Biochemist: The target is a GPW/gp25 family protein from Kordiimonadales: MVTLEEDIVQSLIILLGTTPGERPMRPDYGCDLHRYLFEELDDSLCRYLRNLIQIAINRYEPRIDLNSVEYRADTAIGLIEFDIVYSVRTTSKVGNIVYPLYLEGGQPA

The starting antibody Fv, numbered sequentially along each chain, is: VH: QVQLVESGGNVVQPGRSLRLSCTASGFTISLYAMHWVRQAPDKGLEWVAIIIAIEGRTFYADSVKGRFTISRDNSKDTLYLQMNSLRAEDTAVYYCAKDLTYLSRSGDMDVWGQGTTVTVSS VL: DIQMTQSPSTLSASVGDRVTITCRASQSVGSSLAWYQQKPGKAPKLLIYKASTLHSGVPSRFSGSGSGTEFTLTISGLQPDDFATYYCQQSSSTITFGQGTKVEIK

Modelled complex:
């Protein structure tokens, strides 16, 4: 059995992990994070990806109000963590996930 | 009622293998990073391994790297630690623990099991 | 690996005392620092995370402070339930624990 909280988290995982065009019936559903997997990790990329996340969530997860998306980069392992904080509209409870994106480009072996 | 229960601890000879299990109830294990932490008799805590949520990447302490493997079975909400080539210094109580925040690898472990004891002696 | 050093190793205190435990990191861990309480024969219990955030259900007499390389756990008005061993833990790189601080009744 999946609670409302867990269902929203799973929905966000699917949304952020889906490349636009993968869903024929909803071709703009998703978030184009994987297009940038081979880019060099820098602050400009992080801010751009944060904006993509904000747009996708606001468009495709109607059960929440998005409060913030902050990011933290770990250049040693090529990781960007997006700290996503939201409020569930029906309960007013605050939810939080930390969505990881592992980059493969621009990192020395 | 969120709960973790470890099992599989035993007395084994050096060089042997043992697999620990950790069964979760009250939450979906796949939504959290999960840890193994051990504590030798009358000693402090030593982090052993983590498996993270989305990709399921794994990381290990240097003392166990190459010998231990963390894994999970999401359909059973069960975490595992496969321990190969056991040594006397692996003797400890082994805890599994849940990371606090969804998807995060923060290392903030809010729910712990009661531990299972592994003794490696000849 | 980042080494975590706690002081003191053992501390004797009376009920009602203000107790301070220090944790030092060998290199900066930012605010990625947690504190745990452990009683004999029991699993650790999370008290503080992100250096200063009190975990749900933890009494307000517990507080944490610090950033970078030096951190403190403070217990204001020690209670009988607080006699235990306390561990700091960094998670900036891998995960390492301090060696522990035992708080004993005086």
């Amino acid at each position: 059995m999946v609670t409302l909280e867990e269902d929203i988290v799973q929905s966000l995982i699917i949304l952020l992990g889906t490349t636009p065009g993968e869903r024929p019936m909803r071709p703009d559903y998703g978030c184009d994070l994987h297009r940038y997997l081979f880019e060099e990790l820098d602050d400009s990329l992080c801010r751009y990806l944060r904006n993509l996340i904000q747009i996708a969530i606001n468009r495709y997860e109607p059960r929440i109000d998005l409060n913030s998306v902050e990011y933290r980069a770990d250049t040693a392992i090529g990781l960007i963590e997006f700290d996503i904080v939201y409020s569930v509209r029906t309960t007013s409870k605050v939810g939080n996930i930390v969505y990881p994106l592992y980059l493969e480009g621009g990192q020395p072996a | 009622q969120v709960q973790l229960v470890e099992s599989g601890g035993n007395v084994v000879q050096p060089g042997r293998s043992l697999r620990l299990s950790c069964t979760a109830s009250g939450f979906t294990i796949s939504l959290y990073a999960m840890h193994w932490v051990r504590q030798a008799p009358d000693k402090g805590l030593e982090w052993v391994a983590i498996i993270i949520a989305i990709e399921g990447r794994t990381f290990y302490a240097d003392s166990v790297k190459g010998r231990f493997t963390i894994s999970r079975d999401n359909s059973k909400d069960t975490l595992y630690l496969q321990m190969n080539s056991l040594r006397a210094e692996d003797t400890a109580v082994y805890y599994c623990a849940k990371d606090l925040t969804y998807l995060s690898r923060s290392g903030d472990m809010d729910v712990w099991g009661q531990g299972t004891t592994v003794t490696v002696s000849s | 690996d980042i080494q975590m050093t706690q002081s003191p190793s053992t501390l004797s205190a009376s009920v009602g005392d203000r107790v301070t435990i220090t944790c030092r990191a060998s290199q900066s861990v930012g605010s990625s620092l947690a504190w745990y309480q452990q009683k004999p024969g029991k699993a650790p219990k999370l008290l503080i995370y992100k250096a200063s955030t009190l975990h749900s259900g933890v009494p307000s007499r517990f507080s944490g402070s610090g950033s970078g390389t030096e951190f403190t756990l403070t217990i204001s008005g020690l209670q009988p339930d607080d006699f235990a061993t306390y561990y700091c833990q960094q998670s900036s790189s891998t995960i390492t624990f301090g060696q522990g601080t035992k708080v004993e009744i005086k």

Structural biologist: All structures and outcomes here are computed predictions about the interface, not measurements.

Biochemist: The first trial combines VH Ile52 to Val, Phe59 to Ile and Ser104 to Ala with VL Ser92 to Arg. What happens to binding?

Structural biologist: It is predicted to strengthen, making this the reference. VH 52 and 59 lose their slight contact with target Tyr102, VH Ala104 lies against target Val98 as serine does, and VL 92 has no steady partner either way. Some hydrophobic packing disappears nearby, so the contacts don't explain the gain.

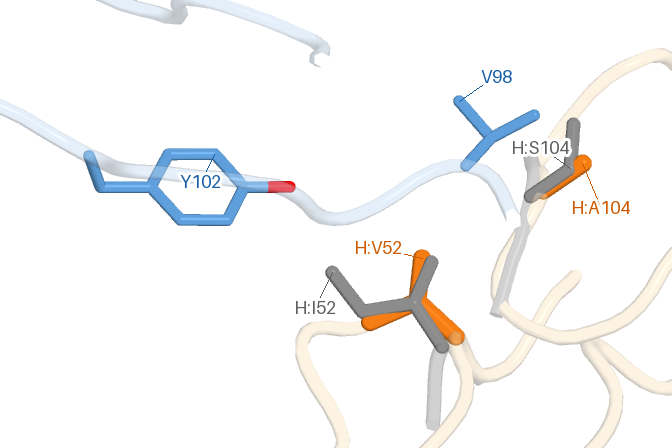
VH Ser104 to Ala and Ile52 to Val near target Val98 and Tyr102, with old side chains gray, new ones orange and the target blue. Throughout, dashed lines are the polar contacts of just the one model drawn; only those that persist from model to model count as bonds in the text.

Biochemist: How does VH Leu103 to Val, in CDR-H3, alter recognition?

Structural biologist: Predicted recognition worsens, so leucine stays. It reaches target Ile13, Tyr99 and Pro100, whereas valine meets Ile13 and Ile97. The pose shifts, adding backbone hydrogen bonds to the target strand but separating VH Tyr102 from target Glu5. The shorter side chain probably bridges helix and strand less well.

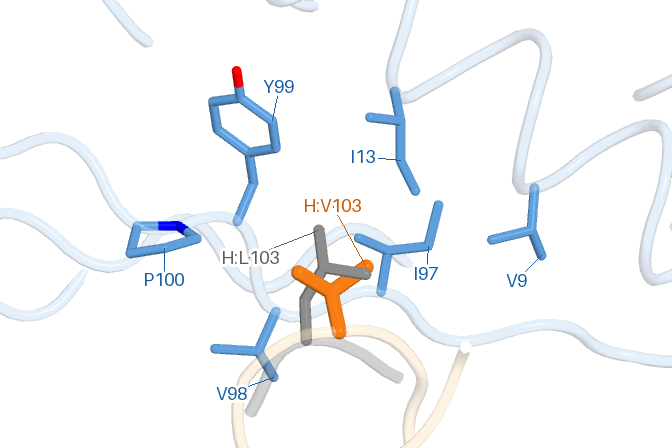
VH Leu103 to Val among target Ile13, Ile97, Tyr99 and Pro100.

Biochemist: Take VH Thr28 to Arg, Ile54 to Gln, Tyr102 to Phe and Leu103 to Ile. Does variant or reference bind more tightly?

Structural biologist: The reference, by a wide predicted margin; the variant has no reliable placement. In the reference, VH Thr28 and Tyr102 hydrogen-bond to target Glu6 and Glu5, while VH Ile54 and Leu103 cover target Ile13. Removing both hydroxyls while disturbing that hydrophobic cover may be too much.

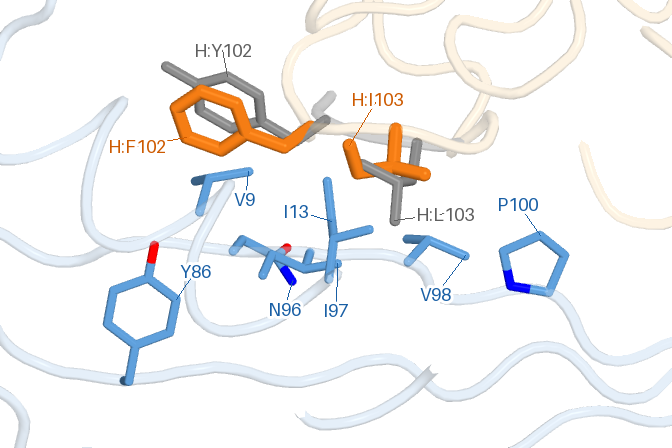
VH Tyr102 to Phe and Leu103 to Ile beside target Val9, Ile13 and Ile97.

Biochemist: What follows from VH Phe27 to Leu, Thr28 to Arg, Leu31 to Val and Leu103 to Glu?

Structural biologist: Predicted binding is much weaker, with no dependable pose. The first three swaps alter CDR-H1, where VH Leu31 rests on Glu6, Val9 and Gln10 of the target helix. The fourth puts a charge where leucine meets hydrophobic residues, a plausible cost that this trial cannot isolate.

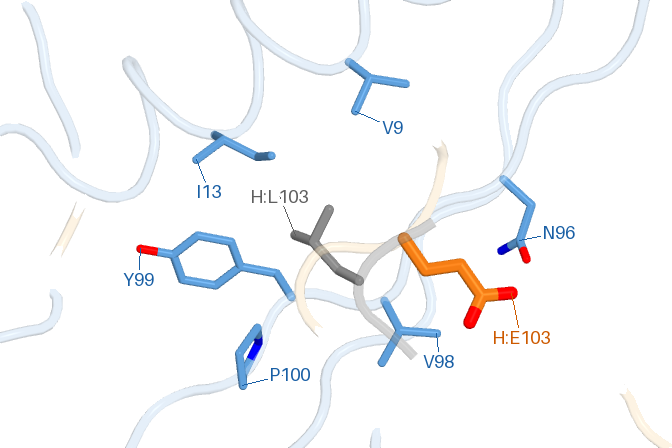
VH Leu103 to Glu near target Ile13, Tyr99 and Pro100.

Biochemist: How is recognition affected by VH Glu55 to Asp, Thr101 to Glu, Ala104 to Val and Arg105 to Ser?

Structural biologist: It deteriorates sharply in the prediction, leaving the pose uncertain. In the reference, VH Thr101 and Ala104 sit against target Asn96 and Val98, and VH Arg105 hydrogen-bonds to target Tyr102, which VH Glu55 grazes. Larger residues may crowd the strand, and serine lacks arginine's reach.

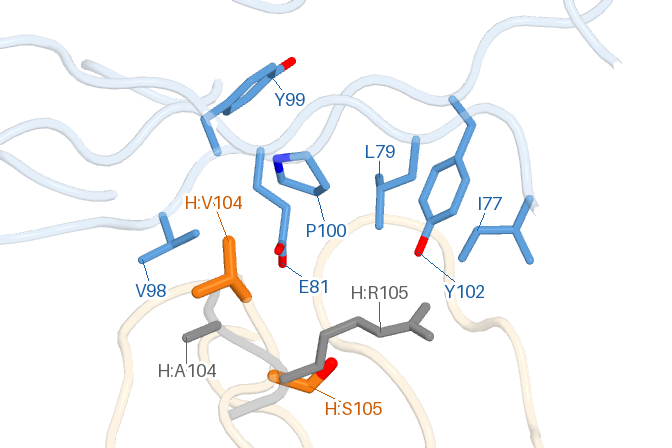
VH Arg105 to Ser and Ala104 to Val, overlaid on the reference pose near target Val98, Pro100 and Tyr102.

Biochemist: Compare VH Asp99 to Gly with the reference. Which binds more tightly?

Structural biologist: The variant is predicted to, and becomes the reference. Neither residue steadily touches the target, but VH Arg105 gains packing against target Leu79. The effect is presumably indirect: glycine removes a charge and frees the backbone at the base of CDR-H3, perhaps letting the loop settle better.

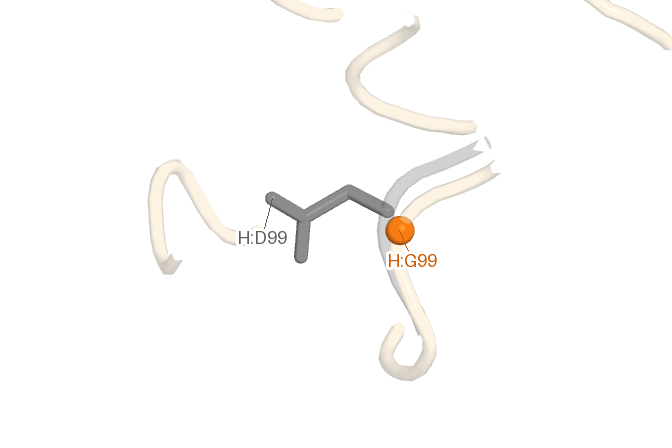
VH Asp99 to Gly, with no target residue close enough to draw.

Biochemist: What do VH Val52 to Ile and Ala104 to Ser, both returns to starting residues, do to binding?

Structural biologist: Modelled binding strengthens, and both carry forward. VH Ser104 keeps the packing on target Val98 and adds a backbone-to-backbone hydrogen bond with it. Unlike valine, VH Ile52 brushes target Pro100 and Tyr102. VH Ile54 regains target Tyr99 and Pro100, although VH Leu103 loses Tyr99, and VH Glu55 hydrogen-bonds to target His34. Either swap could be responsible.

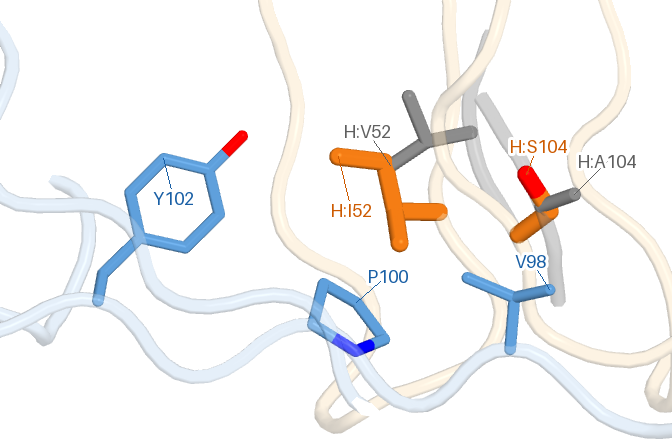
VH Ala104 to Ser and Val52 to Ile beside target Val98, Pro100 and Tyr102.

Biochemist: How does recognition respond to VH Phe27 to Trp, Thr28 to Ile and Leu31 to Ile, with VL Arg92 to Lys?

Structural biologist: It is predicted to be far poorer, without a credible pose. Isoleucine cannot reproduce the side-chain hydrogen bond from VH Thr28 to target Glu6, and its early branching may fit the helix worse at VH 31. VL Arg92 now has a salt bridge to target Asp74, which lysine might not preserve despite its charge.

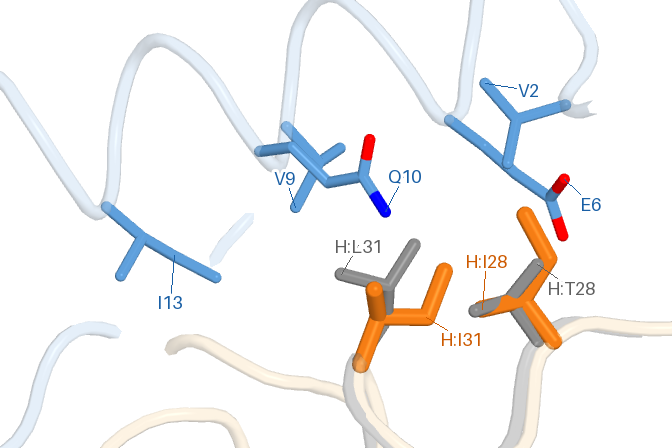
VH Leu31 to Ile and Thr28 to Ile, overlaid on the reference pose near target Glu6, Val9 and Gln10.

Biochemist: Which is tighter, the reference or a variant with VH Phe27 to Val, Arg57 to Lys and Leu103 to Pro, plus VL Arg92 to Gln?

Structural biologist: The prediction heavily favors the reference and cannot place the variant reliably. VH Leu103 now nestles among target Val9, Ile13 and Ile97; proline would shorten its reach and constrain the backbone beside the strand pairing. Glutamine also forfeits the salt bridge to target Asp74.

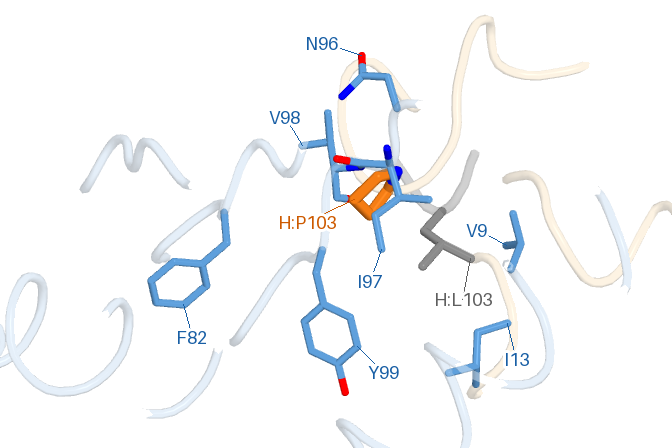
VH Leu103 to Pro, overlaid on the reference pose near target Val9, Ile13 and Ile97.

Biochemist: What is the consequence of VH Glu55 to Asp, Arg57 to Phe and Ser104 to Leu, with VL Arg92 to Phe?

Structural biologist: Expected binding falls steeply, and no trustworthy pose emerges. Each original residue has a target partner: His34, Tyr102, Val98 and Asp74, respectively. Aspartate may be too short for the histidine, leucine may crowd the backbone pairing, and phenylalanine cannot form the salt bridge.

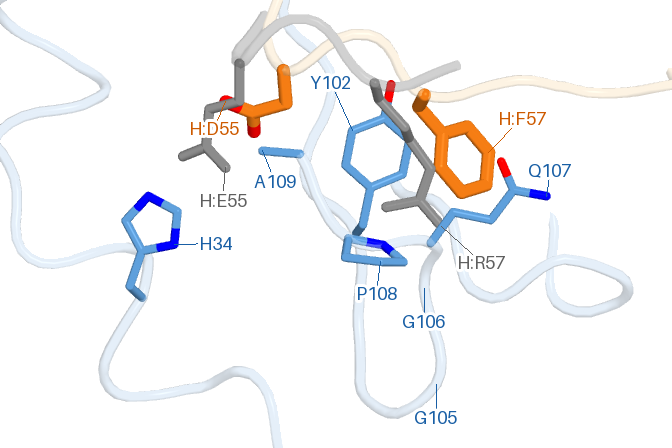
VH Arg57 to Phe and Glu55 to Asp near target His34, Tyr102 and Pro108.

Biochemist: How do VH Phe27 to Arg, Leu31 to Ile, Thr58 to Glu and Leu103 to Phe alter recognition?

Structural biologist: Predicted recognition is much worse, with the docking unresolved. VH Phe27 and Thr58 contribute little direct contact, but both leucines lean on target Val9. Their replacements remain hydrophobic, so shape may matter, though the two new charges could also be responsible.

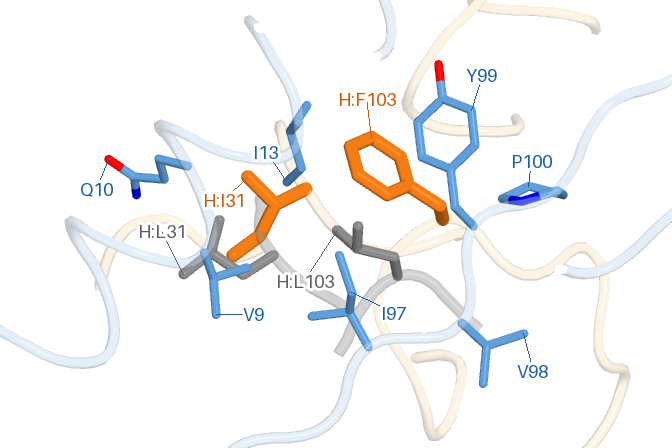
VH Leu103 to Phe and Leu31 to Ile around target Val9, Gln10 and Ile13.

Biochemist: Between VH Arg57 to His and the reference, which binds more tightly?

Structural biologist: The reference, as modelled. Arginine lies against target Tyr102, whereas histidine meets target Pro108. The hydrogen bonds to target His34 and Val98 vanish, as does VH Leu103's contact with target Val9. Arginine's long, flat-ended side chain seems to suit the aromatic ring and steady neighboring contacts.

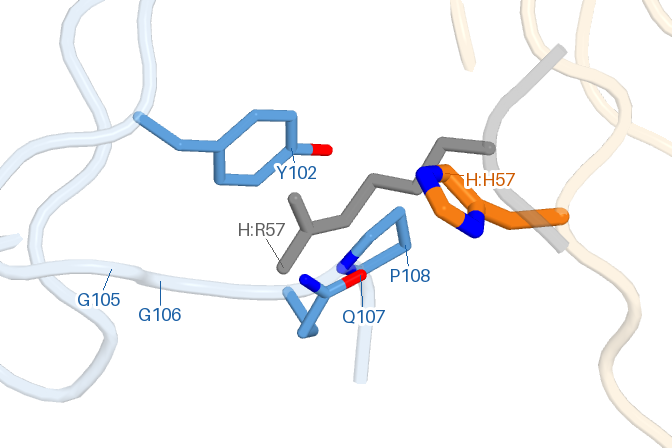
VH Arg57 to His near target Tyr102 and Pro108.

Biochemist: What happens to binding with VH Ile52 to Ser and Arg105 to Tyr, plus VL Arg92 to His and Ser93 to Gln?

Structural biologist: It is predicted to weaken greatly. VH Tyr105 packs with and hydrogen-bonds to target Tyr102, giving up arginine's contacts with target Leu79 and Pro100. VH 52 loses its light touch, the VL swaps release target Asp74 and Ile77, and the hydrogen bonds to target His34 and Val98 go. One new partner apparently cannot offset these losses.

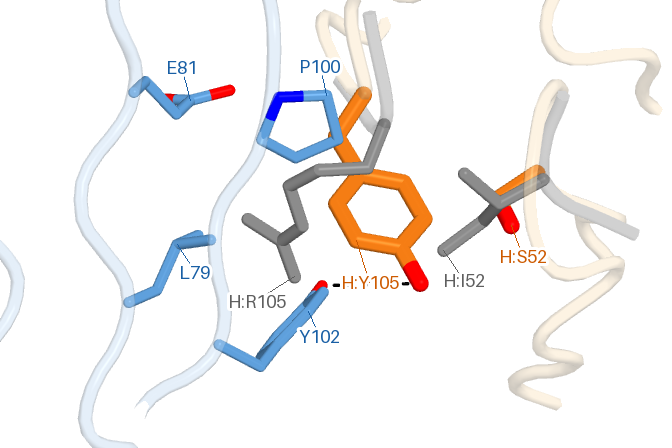
VH Arg105 to Tyr and Ile52 to Ser near target Leu79, Pro100 and Tyr102.

Biochemist: How does recognition change with VH Leu31 to Ser and VL Arg92 to Lys?

Structural biologist: It declines severely in the model, and the pose is doubtful. Small, polar serine would cover little of the target helix around Val9. Lysine may also hold target Asp74 less well, so the cost cannot be assigned to one swap.

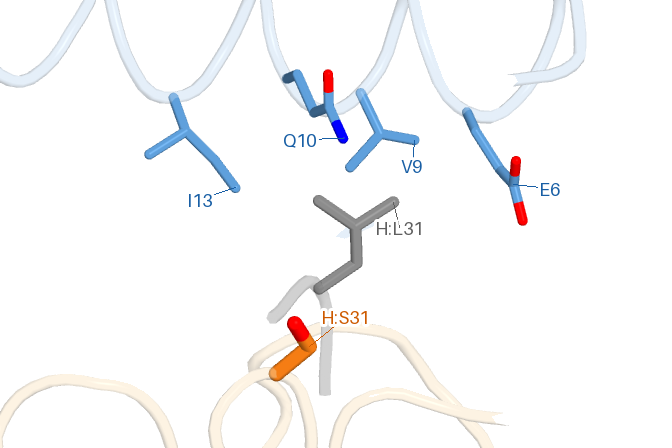
VH Leu31 to Ser facing target Glu6, Val9 and Gln10.

Biochemist: Set VH Tyr102 to Glu with VL Arg92 to Ser against the reference. Which is tighter?

Structural biologist: The reference is predicted to be far tighter; the variant finds no convincing pose. VH Tyr102 rests on target Glu5, Val9 and Ile97 while its backbone pairs with Val98. Glutamate would replace that ring with negative charge near an acidic residue, and serine removes the VL salt bridge.

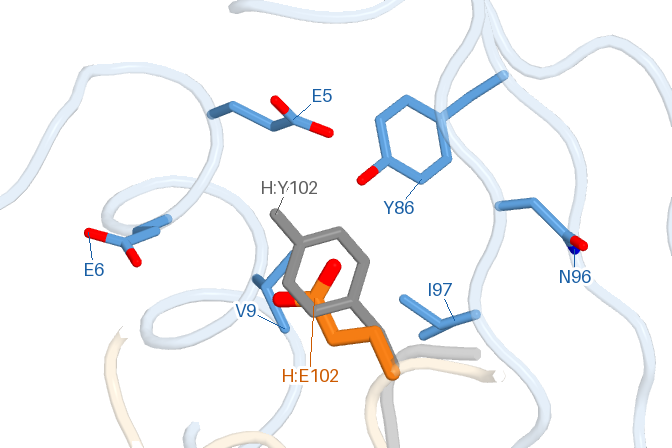
VH Tyr102 to Glu, overlaid on the reference pose near target Glu5, Val9 and Ile97.

Biochemist: Which design is best overall?

Structural biologist: The reference from the seventh trial: VH: QVQLVESGGNVVQPGRSLRLSCTASGFTISLYAMHWVRQAPDKGLEWVAIIIAIEGRTIYADSVKGRFTISRDNSKDTLYLQMNSLRAEDTAVYYCAKGLTYLSRSGDMDVWGQGTTVTVSS VL: DIQMTQSPSTLSASVGDRVTITCRASQSVGSSLAWYQQKPGKAPKLLIYKASTLHSGVPSRFSGSGSGTEFTLTISGLQPDDFATYYCQQSRSTITFGQGTKVEIK

It retains VH Phe59 to Ile, VH Asp99 to Gly and VL Ser92 to Arg. Its modelled interface is confident, and its predicted binding far exceeds the start's.

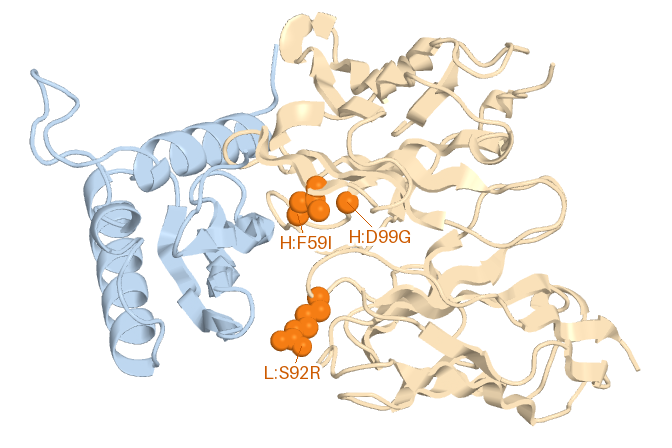
The final complex, with the target pale blue, the binder pale orange and side chains differing from the start as orange spheres.

Biochemist: What does this target want from a binder?

Structural biologist: The predictions favor hydrophobic cover across its helix and strand, with CDR-H3 backbone pairing at target Val98. That means an aromatic VH Tyr102, aliphatic VH Leu31, Ile54 and Leu103, and a small VH Ser104, with glycine at VH 99 behind them. Around this core, they favor VH Thr28 for target Glu6, VH Glu55 for His34, VH Arg57 for Tyr102, VH Arg105 for Leu79 and Pro100, and VL Arg92 and Ser93 for Asp74 and Ile77.

Only VH Gly99, Leu103 and Arg57 are supported by single swaps; the rest is inferred from contacts and combined changes. The predictions argue against shortening VH 103 or putting histidine at VH 57 and, more tentatively, against adding charge to the hydrophobic core, crowding the strand or giving up the VL salt bridge.